The target is an Enterobacterales protein containing an antitoxin Xre/MbcA/ParS-like toxin-binding domain. The site is a mostly helical surface with adjoining loops, and the binder is a 115-residue nanobody.

Target sequence: MGLELDYIGDNAWNDLVKSFNEVYSNADVDILTEKMNGACDMAIVINGKIGLKGGLEWMKRKAKMLENIRPLDCLNDPELIKRLRQYLIELPC

Starting nanobody: QLQLVESGGGLVQAGGSMRLSCAASRNIIGLSMGWHRQAPGKQRELVAKIDGDIPLYADSVKGRFTISRDNTKNTVYLQMNSLKVEDTAVYYCAAFDFPDQDMYWGQGTQVTVSS

The two are predicted to dock like this:
């Protein structure tokens, strides 16, 4: 059991995405979105908090905060998506 | 490494206000900080988070609670207005330290809202 139990909720997640999209919308988001299986909301936050180059590496690396799975391993499970969203919320800018 | 100490909790009547403080043992610039709470018999939940100057709130407190930070005092605040009995909980300050990729937690402060 992990960060998905601490998930703040969809409304707050969407507020975060909106804030980042107003500042960080560019072609790098398109590249990240493709790598995130079309998850544009996560791509926007990854671009804003980490950037393209770091984000591509970050999504392939196992993370302690994700219970030692990769961000890419979260994309096909609704509960792991909550875990990944909460991890992105916890990362500082 | 990082120690967090909450203060400001206590007993308050419904409809009242209270401000919680979280003092950090070192500089909080570059930290992602927030407040969680745990009510009796419930799971701990994130209540508010501040990252730089951008706050986030859980639906249950949005519009009533305000998170803020004072970097010169290494302190994060939670202003709680229009308190309800269901806000009764132990409130925990937490910080995420990116280099260590760990969460740091305070010991908690009790907030009790009476009707």
């Amino acid at each position: 059991m992990g960060l998905e139990l601490d998930y703040i909720g969809d409304n707050a997640w969407n507020d975060l995405v909106k804030s980042f999209n107003e500042v960080y919308s560019n072609a790098d988001v398109d590249i990240l979105t493709e790598k995130m299986n079309g998850a544009c909301d996560m791509a926007i936050v990854i671009n804003g908090k980490i950037g393209l180059k770091g984000g591509l590496e970050w999504m392939k690396r196992k993370a302690k905060m994700l219970e030692n799975i990769r961000p890419l391993d979260c994309l096909n499970d609704p509960e792991l998506i909550k875990r990944l969203r909460q991890y992105l919320i916890e990362l500082p800018c | 490494q990082l120690q967090l100490v909450e203060s400001g909790g206590g007993l308050v009547q419904a409809g009242g206000s209270m401000r919680l403080s979280c003092a950090a043992s070192r500089n909080i610039i570059g930290l992602s900080m927030g407040w969680h709470r745990q009510a009796p018999g419930k799971q701990r939940e994130l209540v508010a988070k501040i990252d730089g100057d951008i706050p986030l709130y859980a639906d249950s407190v949005k519009g009533r609670f305000t998170i803020s930070r004072d970097n010169t005092k290494n302190t994060v605040y939670l202003q709680m207005n229009s308190l309800k009995v269901e806000d009764t909980a132990v409130y925990y300050c937490a910080a995420f330290d990116f280099p260590d990729q760990d969460m740091y937690w305070g010991q908690g402060t009790q907030v009790t809202v009476s009707s």

The target's site mixes nonpolar residues, such as L16, M65, I89 and P92, with charged ones, such as D15, K49, K64 and E90. Numbering runs sequentially along each chain, not by an antibody scheme. All structures and binding outcomes here are computed predictions, not laboratory measurements. Each mutant is compared with the current lead, initially the starting nanobody.

Binder Q101, in CDR3, only grazes target M65 and Y87. Can I order Q101E without worrying about losing binding?

Result: Yes, binding is predicted to improve, and this mutant becomes the current lead. E101 lies against target K64 and M65, hydrogen-bonding to their backbone and to Y87. A carboxylate probably accepts these bonds better than an amide.

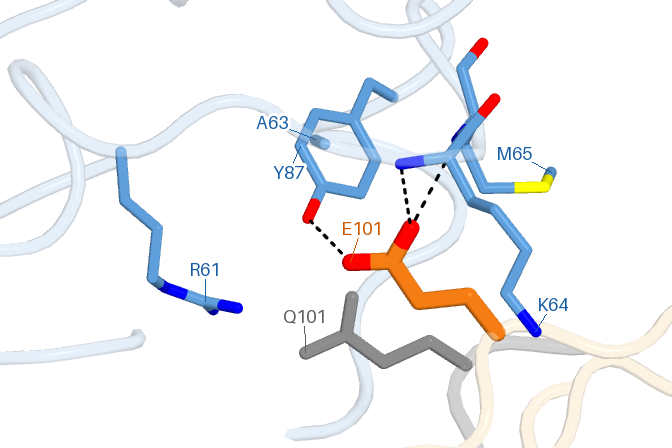
Q101E beside target K64, M65 and Y87, with the old side chain gray, the new one orange and target residues blue. These views use one predicted model apiece and draw its polar contacts as dashes; only those that persist from model to model count as bonds in the text.

Binder E101 now bonds to target Y87 and the backbone of K64 and M65. Should I worry that E101D might wreck binding?

Result: No, predicted binding is about the same, and the current lead keeps E101. Aspartate makes the same contacts, while binder F96 gains one with target Y87. The carboxylate seems to matter more than its reach.

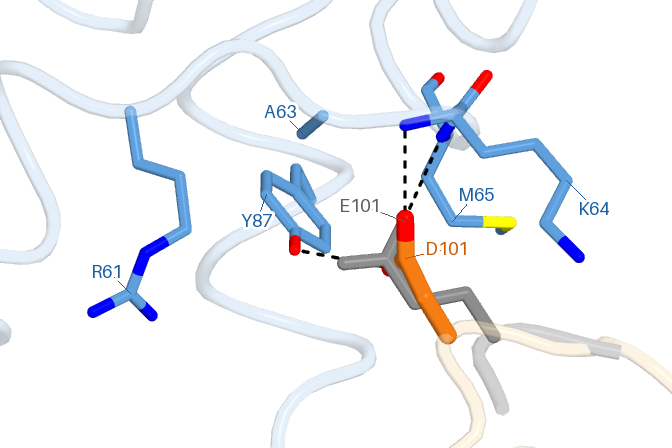
E101D with target K64, M65 and Y87.

Binder S32, in CDR1, hydrogen-bonds to the backbone of target E90. Is S32F predicted to improve on the current lead?

Result: No, it is a large predicted step backward, so S32 stays. The modelled nanobody finds no reliable placement on the target. A phenyl ring is probably too bulky this near the target backbone, and it cannot replace the hydroxyl's bond.

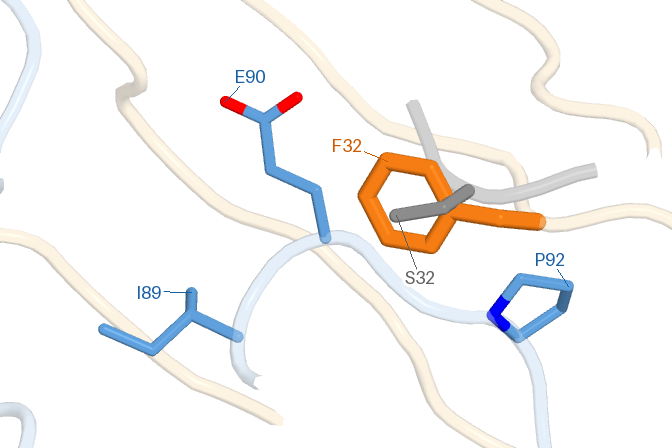
S32F with target I89, E90 and P92.

Binder D100, in CDR3, makes only glancing contact with target K64. What does D100L do to target engagement?

Result: Much weaker engagement is predicted, and D100 is retained. Leucine also just brushes target K64, but the nanobody shifts. Despite new contacts elsewhere, binder S32, H36 and L46 lose their respective interactions with target E90, D6 and I8. The local contacts do not explain this, though aspartate may help shape CDR3.

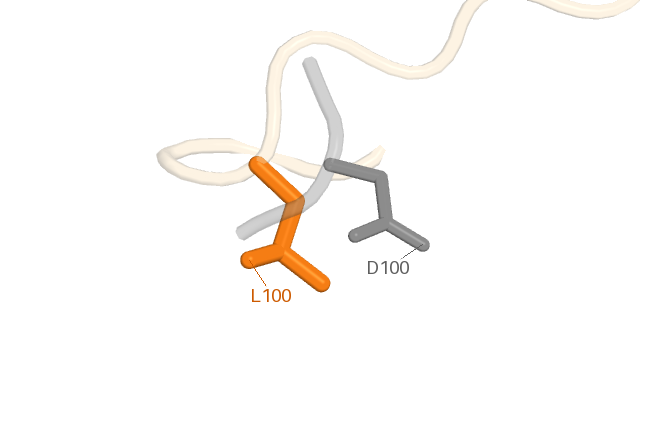
D100L, with the old binder laid onto the new pose and no target residue near enough to draw.

Binder D102, in CDR3, forms a salt bridge with target K64. Is D102G expected to keep, gain or lose binding?

Result: It is expected to keep binding, and the current lead stands. Glycine makes no lasting contact with the target, so this salt bridge apparently adds little, as is common for charge pairs exposed to water.

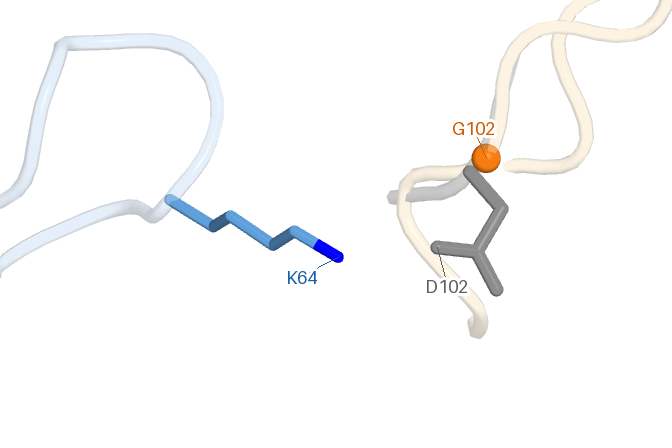
D102G with target K64.

Binder F98, in CDR3, rests against target L91 and P92. Can I order F98Y without risking a loss of binding?

Result: Yes, predicted binding improves, and Y98 joins the current lead. Tyrosine touches the same target residues, so the contacts do not explain the gain. Its hydroxyl may suit a partly exposed position while the ring preserves the packing.

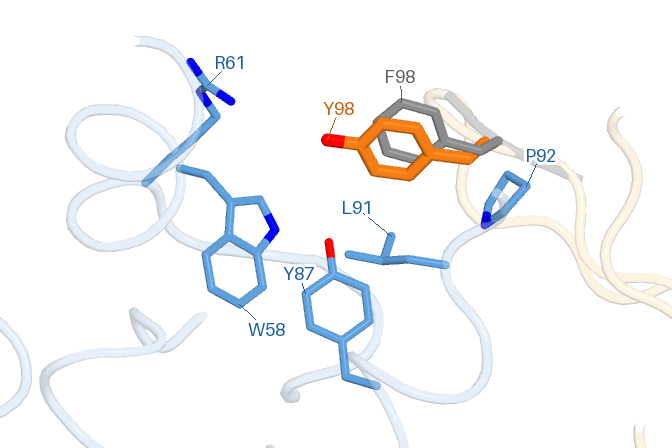
F98Y with target W58, R61, Y87, L91 and P92.

Binder S32 bonds to the backbone of target E90 and sits against P92. Should I worry that S32D might wreck binding?

Result: Yes, binding is predicted to worsen sharply, and S32 stays. No trustworthy arrangement of the complex emerges. Aspartate is far smaller than phenylalanine, but it probably brings negative charge too near target E90 and the backbone carbonyls. Both mutations suggest a need for a small, neutral hydrogen-bond donor.

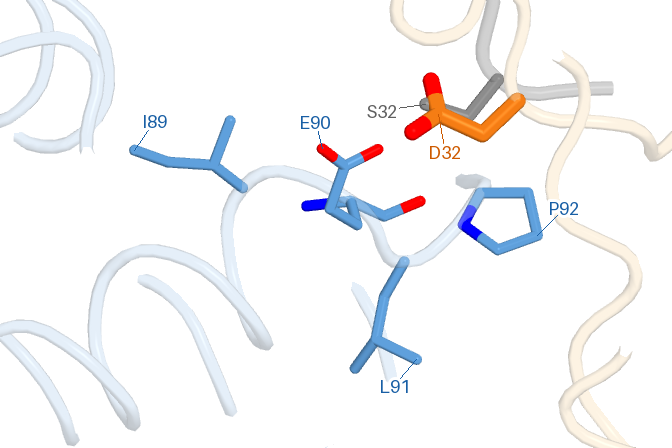
S32D with target I89, E90, L91 and P92.

Binder D51, in CDR2, forms a salt bridge with target K49, touches P92 and C93, and hydrogen-bonds to the C93 backbone. Is D51V predicted to improve on the current lead?

Result: Yes, it is a predicted improvement and is carried forward. Valine only skims target L16, K49, I89 and C93. However, binder S32 gains bonding and packing with target E90, and binder I54 reaches target L16, although binder M103 loosens from target M65. Burying aspartate may have cost more in lost hydration than its bonds repaid.

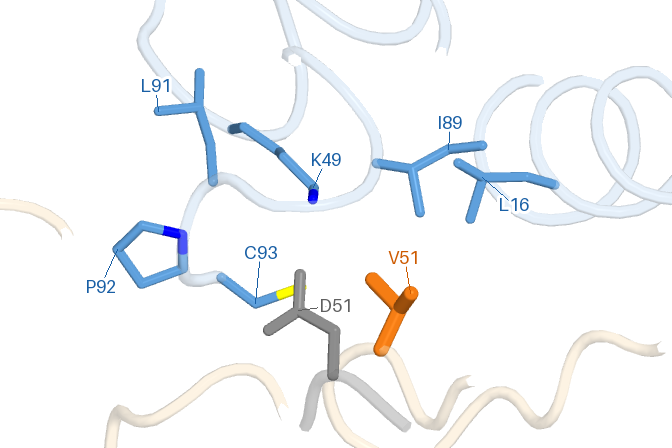
D51V with target L16, K49, I89, P92 and C93.

Binder E101 nestles against target K64, M65 and Y87, with hydrogen bonds to each. What does E101F do to target engagement?

Result: Weaker engagement is predicted, so E101 remains. Phenylalanine loses those bonds and merely grazes target M65, while binder Y98 loses its packing with target L91. This supports the inference that position 101 favors a carboxylate over hydrophobic bulk.

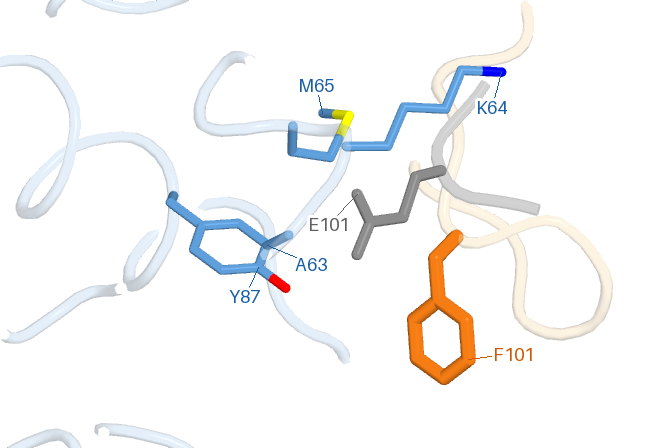
E101F with target A63, K64, M65 and Y87.

Binder M103, in CDR3, now has only marginal contact with target M65. Is M103I expected to keep, gain or lose binding?

Result: It is expected to keep binding, and M103 stays. Isoleucine settles against target M65, and binder V51 against target I89, but this added contact brings no clear benefit. Either hydrophobic side chain seems adequate.

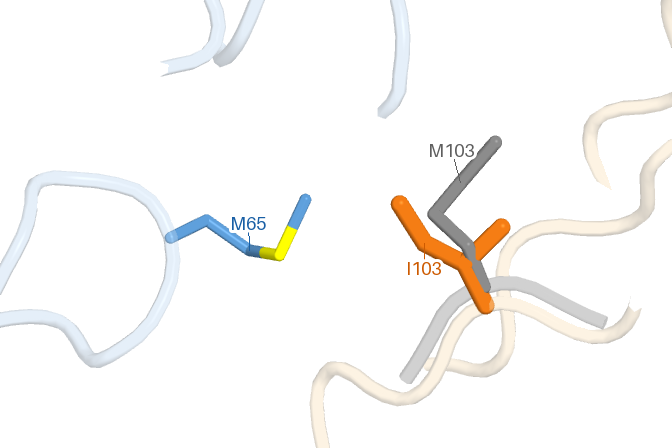
M103I with target M65.

Binder V51 lightly brushes target L16, K49, I89 and C93. Can I order V51F without worrying about losing binding?

Result: No, predicted binding drops, and V51 is kept. The ring presses against target L16, I89 and C93, but binder I54 loses its hold on target L16. Filling this space with a large side chain probably disturbs the neighboring fit.

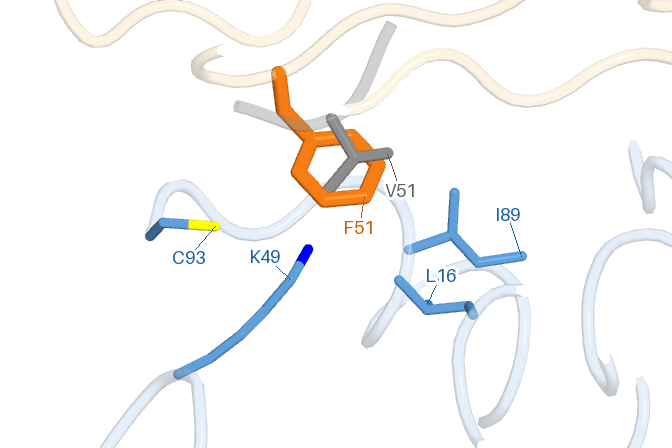
V51F with target L16, K49, I89 and C93.

Binder Y57, in CDR2, scarcely reaches target I8 and A12. Should I worry that Y57W might wreck binding?

Result: No, predicted binding is essentially unchanged, and Y57 stays. Tryptophan is just as peripheral. Elsewhere, contacts are traded: binder G30 gains a backbone bond with target C93, for example, while binder L56 loses contact with target I89. Such changes may cancel out.

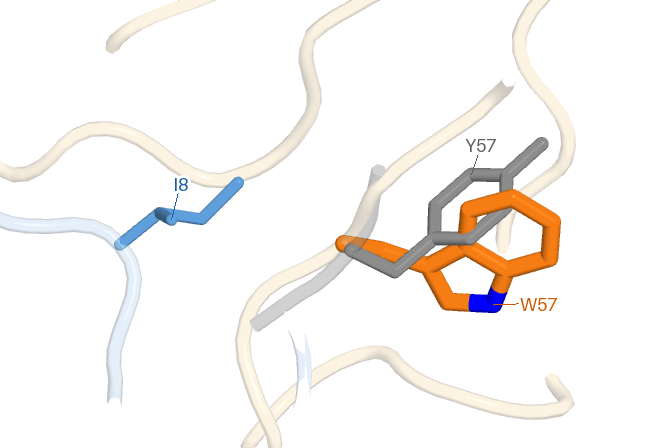
Y57W with target I8.

Binder I54, in CDR2, leans on target L16 and F20. Is I54R predicted to improve on the current lead?

Result: No, the two are predicted to be roughly equal, so I54 remains. Arginine keeps contact with target L16 but not F20, while binder L46 and M103 pick up target D6 and M65, respectively. Its aliphatic stem may partly stand in for isoleucine.

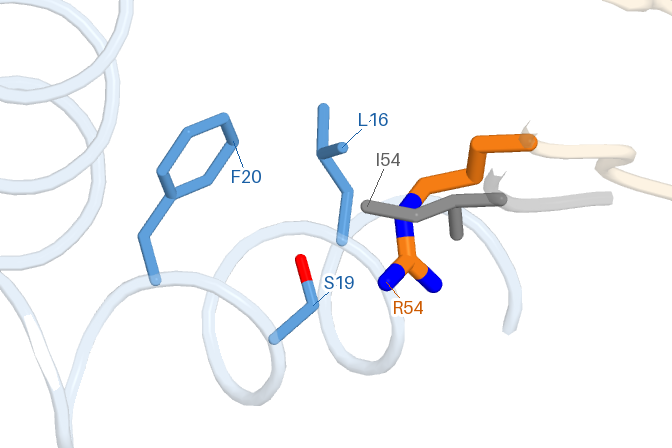
I54R with target L16, S19 and F20.

Binder D102 still pairs with the positive charge of target K64. What does D102E do to target engagement?

Result: Stronger engagement is predicted, and E102 enters the current lead. The salt bridge persists, binder I54 gains contact with target S19, and binder E101 lets go of target Y87. These contacts do not clearly explain the gain. Since glycine matches aspartate here, the longer glutamate may allow a bridge geometry that contributes where the shorter one does not.

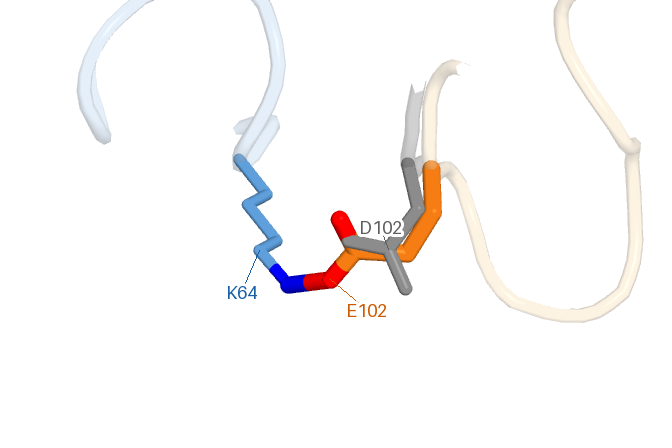
D102E with target K64.

Binder F96, in CDR3, lies among target M65, E90, L91 and P92. Is F96H expected to keep, gain or lose binding?

Result: It is expected to bind less well, so F96 stays. Histidine retains target M65 and E90 but gives up L91 and P92. The smaller, more polar ring probably covers this nonpolar stretch poorly.

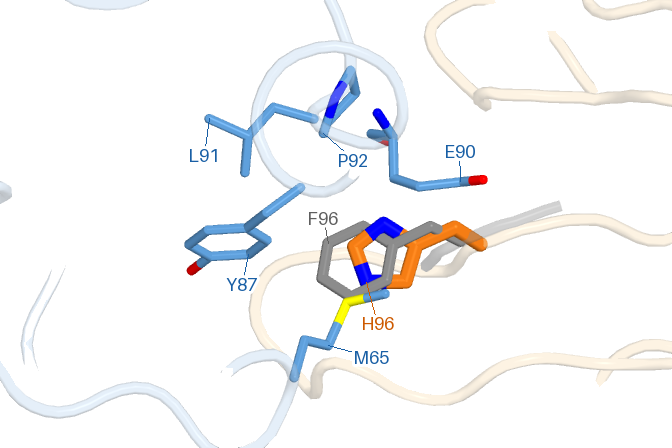
F96H with target M65, Y87, E90, L91 and P92.

Binder V51 now sits against target L16. Can I order V51T without risking a loss of binding?

Result: Yes, predicted binding holds steady, and the current lead keeps V51. Threonine trades that contact for hydrogen bonds to target K49 and the backbone of target I89. Considering aspartate and phenylalanine too, the preference seems to be for a small, uncharged side chain, polar or not.

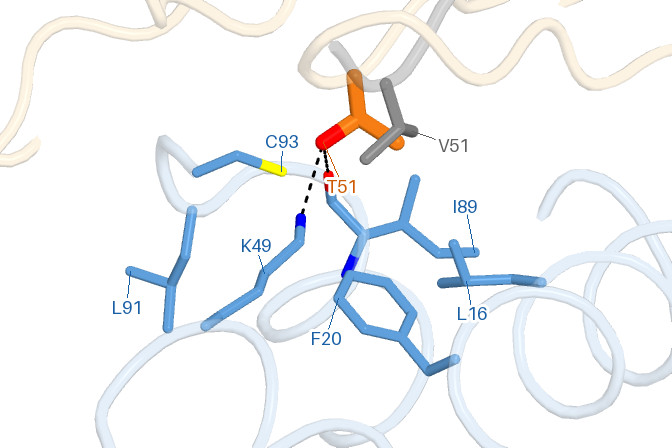
V51T with target L16, K49 and I89.

Binder L56, in CDR2, fits against target A12, L16 and I89. Should I worry that L56V might wreck binding?

Result: Yes, binding is predicted to worsen greatly, and L56 is retained. Valine touches target I8 instead, binder V51 and I54 both lose target L16, and binder S32 loses its packing with target E90. Leucine's extra reach probably anchors the whole hydrophobic cluster.

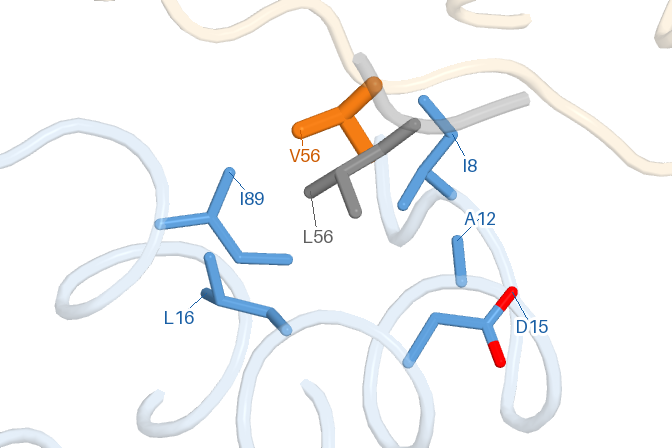
L56V with target I8, A12, D15, L16 and I89.

The best design of the series is D51V/F98Y/Q101E/D102E, predicted to bind far better than the starting nanobody and modelled with a confident interface.

Final nanobody: QLQLVESGGGLVQAGGSMRLSCAASRNIIGLSMGWHRQAPGKQRELVAKIVGDIPLYADSVKGRFTISRDNTKNTVYLQMNSLKVEDTAVYYCAAFDYPDEEMYWGQGTQVTVSS

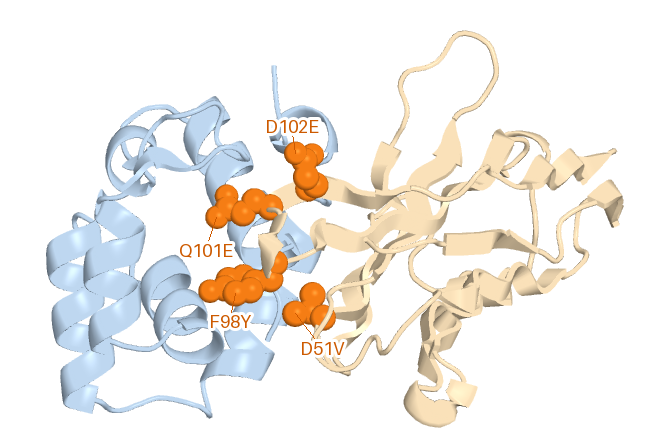
The final complex, with the target pale blue, the binder pale orange and side chains that differ from the start as orange spheres.

The predictions favor a binder that covers two nonpolar patches on this target. Binder L56 reaches target A12, L16 and I89, supported by a small, uncharged valine or threonine at 51. Aromatic binder F96 and Y98 cover the region around target P92, while the small hydroxyl of binder S32 bonds to the nearby target backbone.

Near target K64 and M65, the predictions favor an acidic CDR3, with aspartate at 100, either carboxylate at 101 (though its contacts vary between models) and glutamate at 102. Binder K49 and K62 form salt bridges with target E90 and D15, respectively, but no mutant tests them. Binder positions 54, 57 and 103 tolerate the substitutions tried.

The binder changes predicted to be worth avoiding are bulk or negative charge at 32 and 51, a shorter side chain at 56, a smaller polar ring at 96, and hydrophobic replacements for the acids at 100 and 101.